# Mutating a minibinder against CheA

The target is CheA signal transduction histidine kinase.

Target sequence: MPNDRKNWLQRFPEFLTEAETLLAKSEECLSHLQLINNDKDAIDCMLSSLLKLANKANALALEAVSEFSLHIHGLLSHAQNHMELHDQALEALKDCFTLMAWQLELVDPATGQLGLDNSEQTSLIEAFALQVGQNPCEILTAAPPLSLLTYSQKQA

Starting binder sequence: NRGLQEFLERILEAPIRIYERILRFIRRIAKRVVREILELQRRGELSPELEEEFNETIRFLLRIMRGVGRQKQRFEIALRIVRRAFGN

Predicted structure:
Amino acid sequence: MPNDRKNWLQRFPEFLTEAETLLAKSEECLSHLQLINNDKDAIDCMLSSLLKLANKANALALEAVSEFSLHIHGLLSHAQNHMELHDQALEALKDCFTLMAWQLELVDPATGQLGLDNSEQTSLIEAFALQVGQNPCEILTAAPPLSLLTYSQKQA
Amino acid sequence: NRGLQEFLERILEAPIRIYERILRFIRRIAKRVVREILELQRRGELSPELEEEFNETIRFLLRIMRGVGRQKQRFEIALRIVRRAFGN
Repeated sequence: MPNDRKNWLQRFPEFLTEAETLLAKSEECLSHLQLINNDKDAIDCMLSSLLKLANKANALALEAVSEFSLHIHGLLSHAQNHMELHDQALEALKDCFTLMAWQLELVDPATGQLGLDNSEQTSLIEAFALQVGQNPCEILTAAPPLSLLTYSQKQA
Repeated sequence: NRGLQEFLERILEAPIRIYERILRFIRRIAKRVVREILELQRRGELSPELEEEFNETIRFLLRIMRGVGRQKQRFEIALRIVRRAFGN
């Protein structure tokens, strides 16, 4: 593993800046959807931002953040394809983005450890899944779509 | 009417600023709690019972932050509606 303490200290601040930008963009797109239902450009922007965030987090072995972002991406993609992004689904999605923001703020910058268990992440994915008509048991037991993470070829 | 628009905007903006301050304060508390958990873990002083108490505290703070954030967002949406209705 070429990641040492010096490499981590260089890469994590850059990652954090990028991740906060991607999440802020996702939240802005969500705000547009609360005014303009099913705006495809806003949904595509969120999907792209979530995939980029998942890849960047995975590159730093921040598995909780990467996995959470991928689950949200999958549910959002499903909701777009089935036109199921109603107000209650948008509220559940907002809760997911709020927890992601907290995860980014609570990662220990020296070690990369996140001092949260995954119970809140699981709960919010279950809530979002129900709102978009997905079975939460199937979503949580399915492997994340790791093929999306091969977007960065060095990671695979 | 511009006077009505200005009045409505002032009513909606004040709660948004209050909620932002509350969210910042709660975030600072949560960061301190998580740093304390991680420090105790490094020192081998984090018992499973103490860890569970801290996790419950963090979950409570997350729940409060979500509720406050939802209220702030409702005012932000109303503010955008007012601005669009008056051509801004």

Every structure and outcome here reflects a computer prediction of the interface, not a laboratory measurement.

## Trial 1: Q73L

Problem: True or false: Q73L is predicted to weaken binding.

Solution: True, predicted binding weakens, so the starting design remains the current lead. Gln73, on the binder's second helix, hydrogen-bonds to target Gln34 and rests against target Lys94. Leucine cannot form that bond, and the variant has no reliable pose. A purely hydrophobic side chain may be a poor match for these polar neighbours.

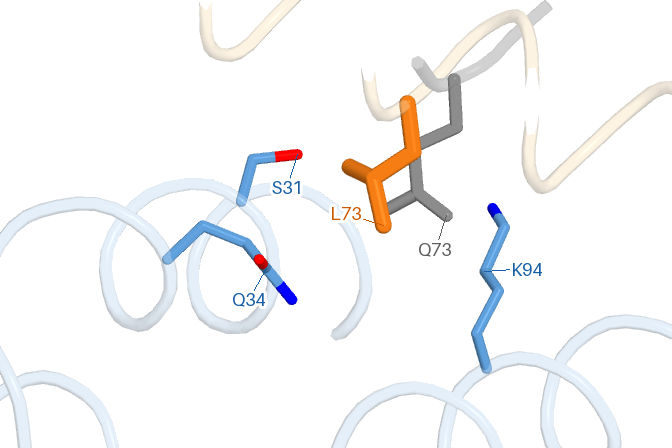
Q73L near target Ser31, Gln34 and Lys94, with the old side chain in gray, the new one in orange and target residues in blue. Dashes in these pictures mark polar contacts in a single prediction; the text goes by what most predictions agree on, which may be fewer bonds.

## Trial 2: E6R and R80E

Problem: Relative to the current lead, is the E6R/R80E variant predicted to bind more tightly or more loosely?

Solution: Neither; predicted affinity is about the same, and the pair is not kept. Binder position 6, on the first helix, makes no lasting target contact as either residue. On the second helix, Arg80 leans on target Leu35, and glutamate gives up that contact at little apparent cost.

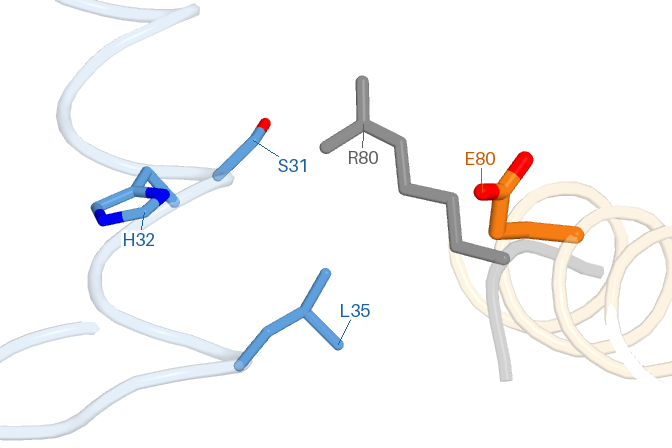
R80E beside target Ser31, His32 and Leu35.

## Trial 3: L38I

Problem: Should L38I go into the next round of design?

Solution: Optional; predicted binding seems unaffected, and the current lead keeps leucine. Leu38, on the binder's first helix, lies against target Asp108. Isoleucine has the same size and a similar hydrophobic character, which may explain the tolerance, although its placement is uncertain.

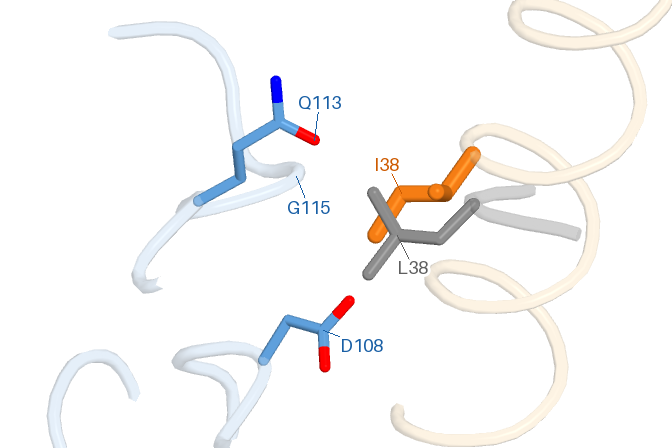
L38I with target Asp108, Gln113 and Gly115.

## Trial 4: R42K and L61M

Problem: True or false: R42K with L61M lowers predicted affinity.

Solution: True, computed binding is weaker, and both are dropped. Arg42, on the binder's first helix, forms a salt bridge with target Asp108, while Leu61 on the second has no consistent target partner. Lysine keeps the charge with a shorter reach, and methionine is more flexible than leucine. With no dependable pose, the contacts cannot tell us which change matters.

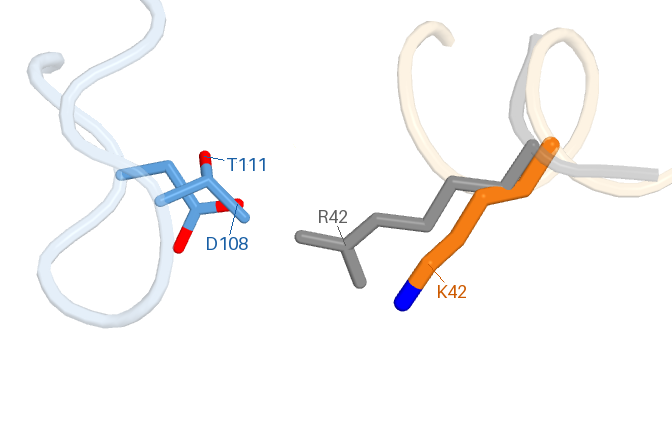
R42K laid onto the earlier design's pose, near target Asp108 and Thr111.

## Trial 5: I58T and R70E

Problem: Is the I58T/R70E variant modelled as a tighter or a looser binder than the current lead?

Solution: Looser in the prediction, so neither mutation stays. On the binder's second helix, Ile58 touches target Leu116 and Arg70 pairs with target Asp95. Threonine offers less hydrophobic surface, and glutamate would put a negative charge beside another. Either could hurt, but they change together and the new arrangement is unresolved.

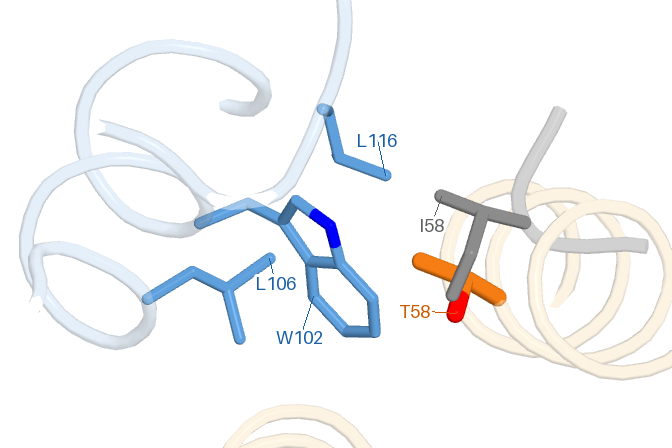
I58T with target Trp102, Leu106 and Leu116.

## Trial 6: R27V

Problem: Does R27V belong in the next round?

Solution: Optional; computed binding hardly moves, and arginine stays. Arg27, on the binder's first helix, both lies against target Glu105 and forms a salt bridge with it. Valine keeps only the packing. Elsewhere, binder Ile58 reaches target Trp102, and binder Arg66 and Arg80 gain salt bridges to target Asp95 and Glu28, respectively, perhaps offsetting the loss.

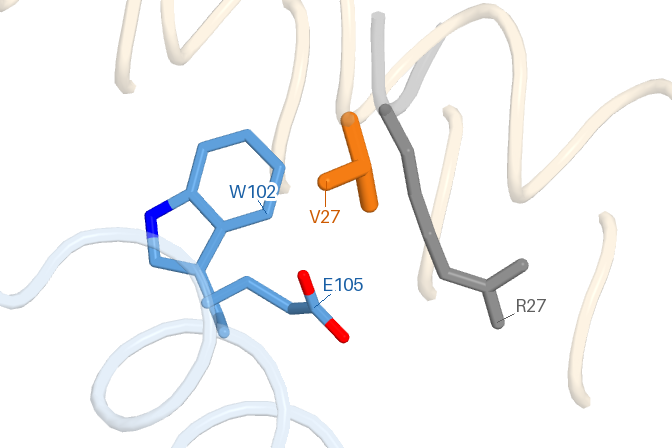
R27V beside target Trp102 and Glu105.

## Trial 7: R42S

Problem: True or false: R42S is expected to make the design a weaker binder.

Solution: False; predicted binding barely shifts, and the current lead stands. Small, neutral serine cannot reproduce the salt bridge from binder Arg42 to target Asp108. The variant's pose is uncertain, but the outcome suggests that this bridge is dispensable, so its loss alone is unlikely to explain trial 4.

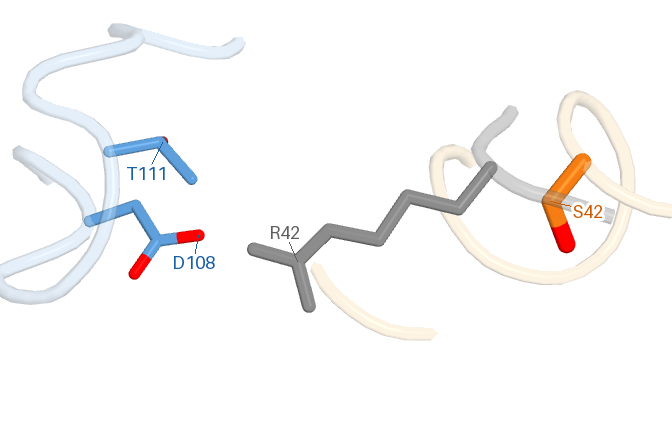
R42S near target Asp108 and Thr111.

## Trial 8: R27H and R74E

Problem: Against the current lead, do R27H and R74E tighten or loosen predicted binding?

Solution: They loosen predicted binding and are set aside. Binder Arg27 pairs with target Glu105, while Arg74, on the second helix, only grazes target Glu91. Neither replacement can be placed with confidence. Since valine is tolerated at position 27, repulsion between binder Glu74 and target Glu91 is a plausible cause, though histidine could also fit poorly.

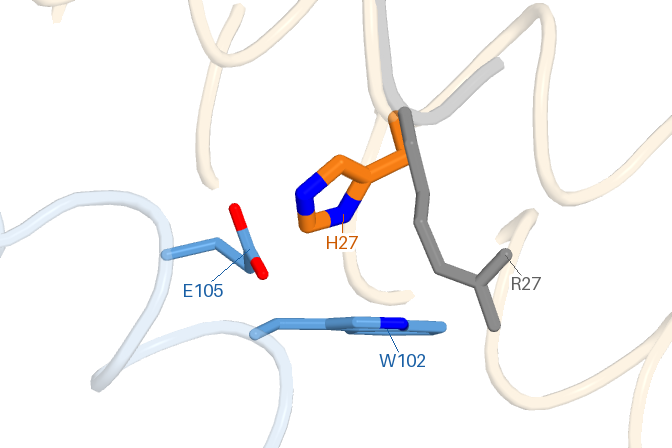
R27H beside target Trp102 and Glu105.

## Trial 9: R66D

Problem: Should R66D be carried forward?

Solution: No; it seems to undermine predicted binding. Arg66, on the binder's second helix, stretches along target Asp95 and Leu124 and forms a salt bridge with target Glu120. The aspartate variant has no clear pose, but a negative charge near those two acidic residues would probably be repelled.

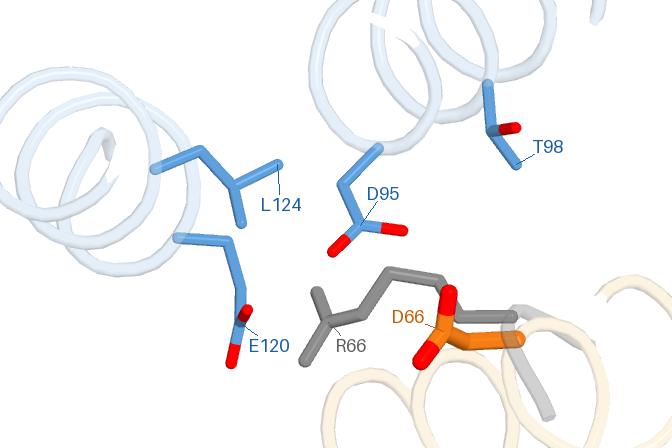
R66D laid onto the earlier design's pose, among target Asp95, Thr98, Glu120 and Leu124.

## Trial 10: R66V

Problem: True or false: R66V weakens modelled binding.

Solution: False, modelled binding strengthens, and this variant becomes the current lead. Binder Val66 gives up the salt bridge to target Glu120 and settles against target Asp95 and Thr98. Binder Leu23 also gains contact with target Trp102. With valine ahead of both arginine and aspartate, the site appears to prefer compact, uncharged packing.

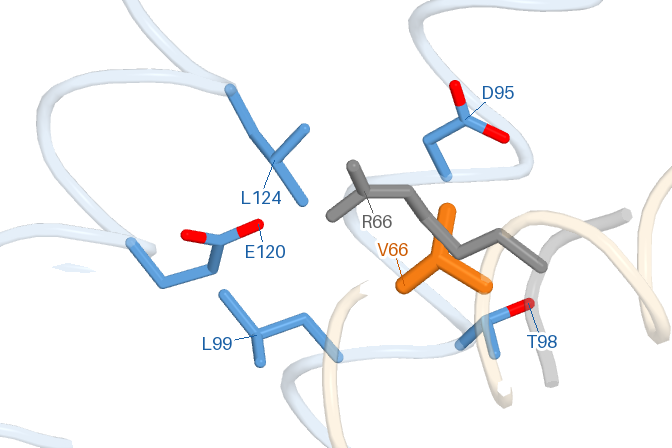
R66V among target Asp95, Thr98, Leu99, Glu120 and Leu124.

## Trial 11: R70H

Problem: Relative to the current lead, is R70H expected to bind more tightly or more loosely?

Solution: More loosely, by prediction, so arginine stays. Binder Arg70 forms a salt bridge with target Asp95, whereas the histidine variant lacks a trustworthy pose. Histidine is shorter and mostly neutral, so it probably cannot maintain the pairing. That reading also fits the charge reversal in trial 5.

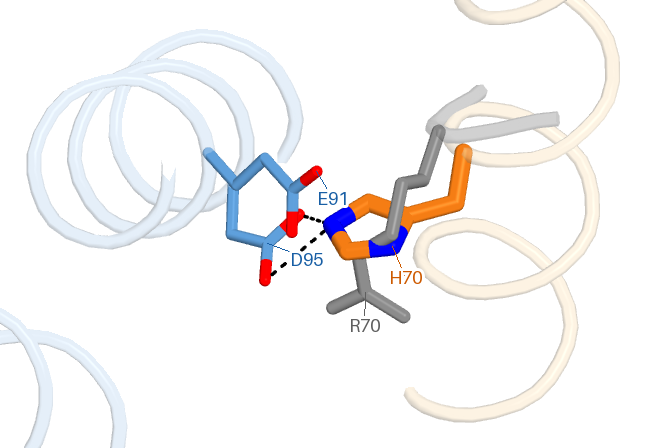
R70H near target Glu91 and Asp95.

## Trial 12: K31G and R63K

Problem: Should K31G and R63K go into the next round?

Solution: No; predicted binding falls sharply. Lys31, on the binder's first helix, rests on target Glu105, and Arg63, on the second, forms a salt bridge with target Glu120. Glycine removes a side chain and tends to destabilize helices, while lysine keeps arginine's charge but alters its geometry. The variant is not reliably positioned, and the two effects cannot be separated.

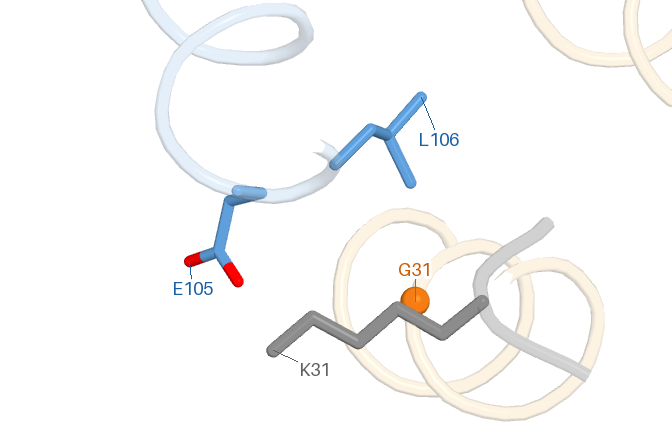
K31G beside target Glu105 and Leu106.

## Trial 13: I37K and I81R

Problem: True or false: I37K with I81R is predicted to give a weaker binder.

Solution: False, predicted binding becomes far stronger, and both join the current lead. On the binder's first helix, Ile37 has no stable target contact, but Lys37 hydrogen-bonds to the backbone of Gly115 in a target loop. On the second, Ile81 sits against target Leu35, whereas Arg81 just brushes target Gln34, Leu35 and Asp87.

Binder Leu38 also gains target Gln113, and binder Leu62 gains target Leu116 and Glu120, while binder Arg27 loses its packing against target Glu105. The new hydrogen bond and extra positive charge may suit this acidic surface, but neither mutation can take sole credit.

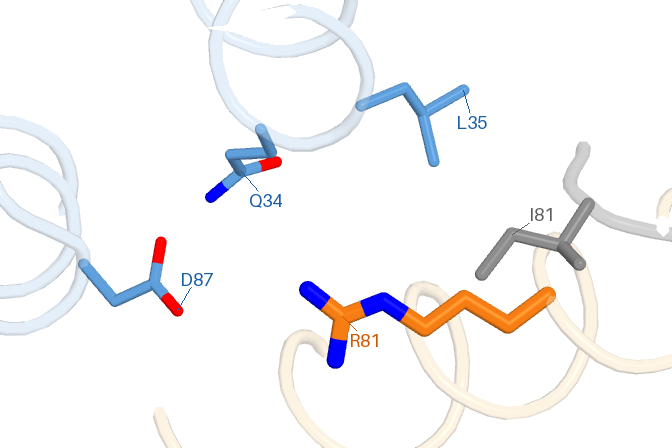
I81R with target Gln34, Leu35 and Asp87.

## Trial 14: Q73S

Problem: Is the Q73S variant a tighter or a looser predicted binder than the current lead?

Solution: Tighter, as modelled, and it becomes the current lead. Binder Ser73 keeps the contact with target Lys94 but loses glutamine's hydrogen bond to target Gln34, so the contacts do not explain the gain. Given leucine's result, staying polar may matter more here than making that particular bond.

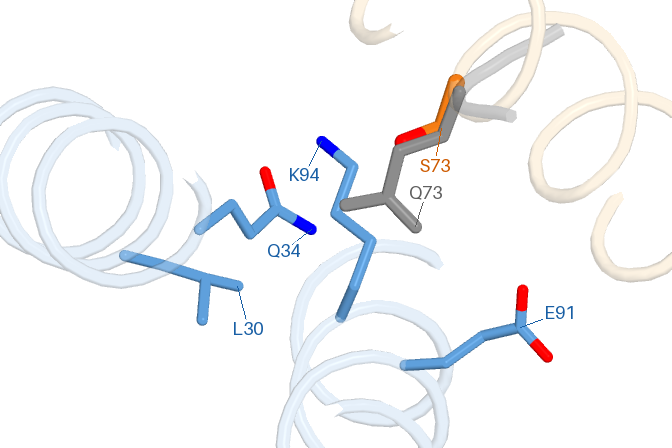
Q73S among target Leu30, Gln34, Glu91 and Lys94.

## Trial 15: A30L and M65A

Problem: Should A30L and M65A be carried forward?

Solution: Yes; together they seem to boost predicted binding, and both enter the current lead. On the binder's first helix, Ala30 scarcely reaches target Leu106, while Leu30 presses against both it and target Trp102. On the second, position 65 still touches that tryptophan after shrinking from methionine to alanine.

Binder Leu62 gains packing with target Trp102, as does binder Arg59 with target Asp117. Binder Leu23 and Lys31 lose their contacts with target Trp102 and Leu106, respectively. Moving bulk from one helix to the other may fit this hydrophobic patch better, though neither mutation is tested alone.

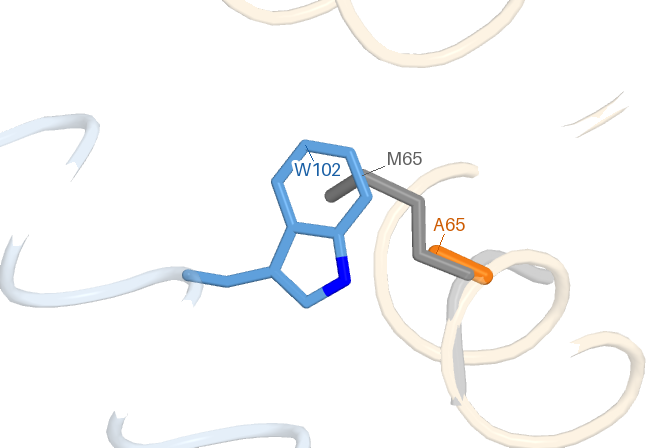
M65A beside target Trp102.

## Trial 16: S73H

Problem: True or false: S73H reduces computed affinity.

Solution: False; computed binding barely shifts, and serine stays. Like serine, binder His73 touches target Lys94, and it adds packing and a hydrogen bond with target Gln34. Binder Ile77 gains target Ser31, while binder Arg80 trades a hydrogen bond to that serine for a salt bridge with target Glu28. Another polar residue is tolerated, but the added contacts bring no clear benefit.

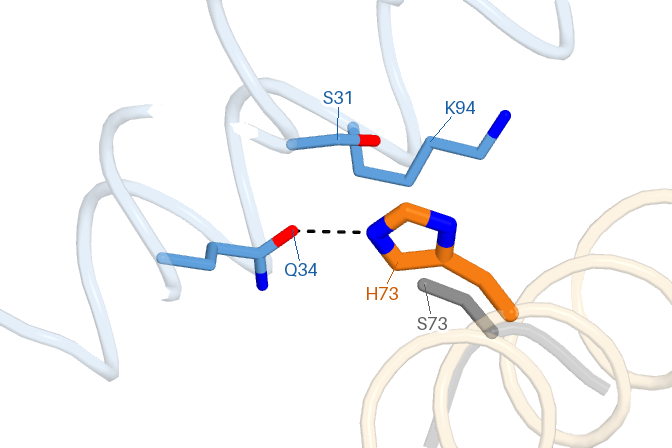
S73H near target Ser31, Gln34 and Lys94.

## The final design

The best design overall carries A30L, I37K, M65A, R66V, Q73S and I81R. It ranks far above the start, and its interface is confidently predicted.

Final sequence: NRGLQEFLERILEAPIRIYERILRFIRRILKRVVREKLELQRRGELSPELEEEFNETIRFLLRIAVGVGRQKSRFEIALRRVRRAFGN

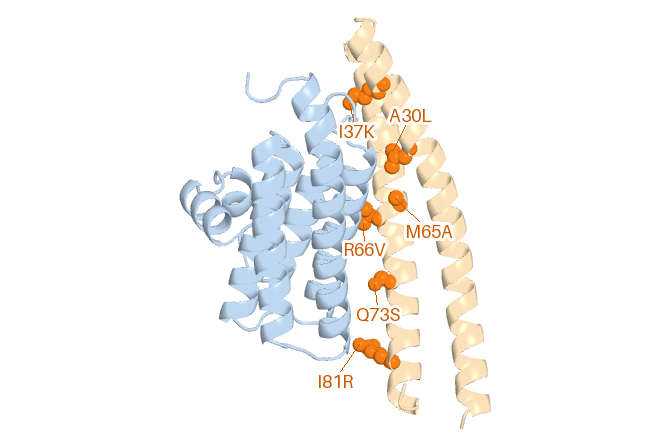
The whole final complex, with the target in pale blue, the binder in pale orange and side chains that differ from the start as orange spheres.

## What CheA wants from a binder

The predictions favor a hydrophobic centre over target Leu99, Trp102, Leu106, Leu116 and Leu124, supplied by binder Leu30, Val34, Leu62, Ala65 and Val66. Compact valine is preferred at position 66, and leucine at 30 with alanine at 65 is favored as a pair.

Around that centre, they favor positive side chains facing the target's acids. Binder Arg27 and Lys31 pair with target Glu105, and binder Arg59, Arg63, Arg70 and Arg74 pair with target Asp117, Glu120, Asp95 and Glu91, respectively. The evidence is clearest for Arg70, while the binder's salt bridges from positions 27 and 42 appear dispensable.

Toward the edges, binder Lys37 and Arg81 are favored together, and in the final model they hydrogen-bond to the target backbone at Gly115 and Gln34. Binder position 73 does best with polar serine or histidine.

The predictions argue against leucine at binder position 73, aspartate at 66 and histidine at 70. Glutamate at 70 or 74 and glycine at 31 also look worth avoiding, although each is seen only alongside another mutation.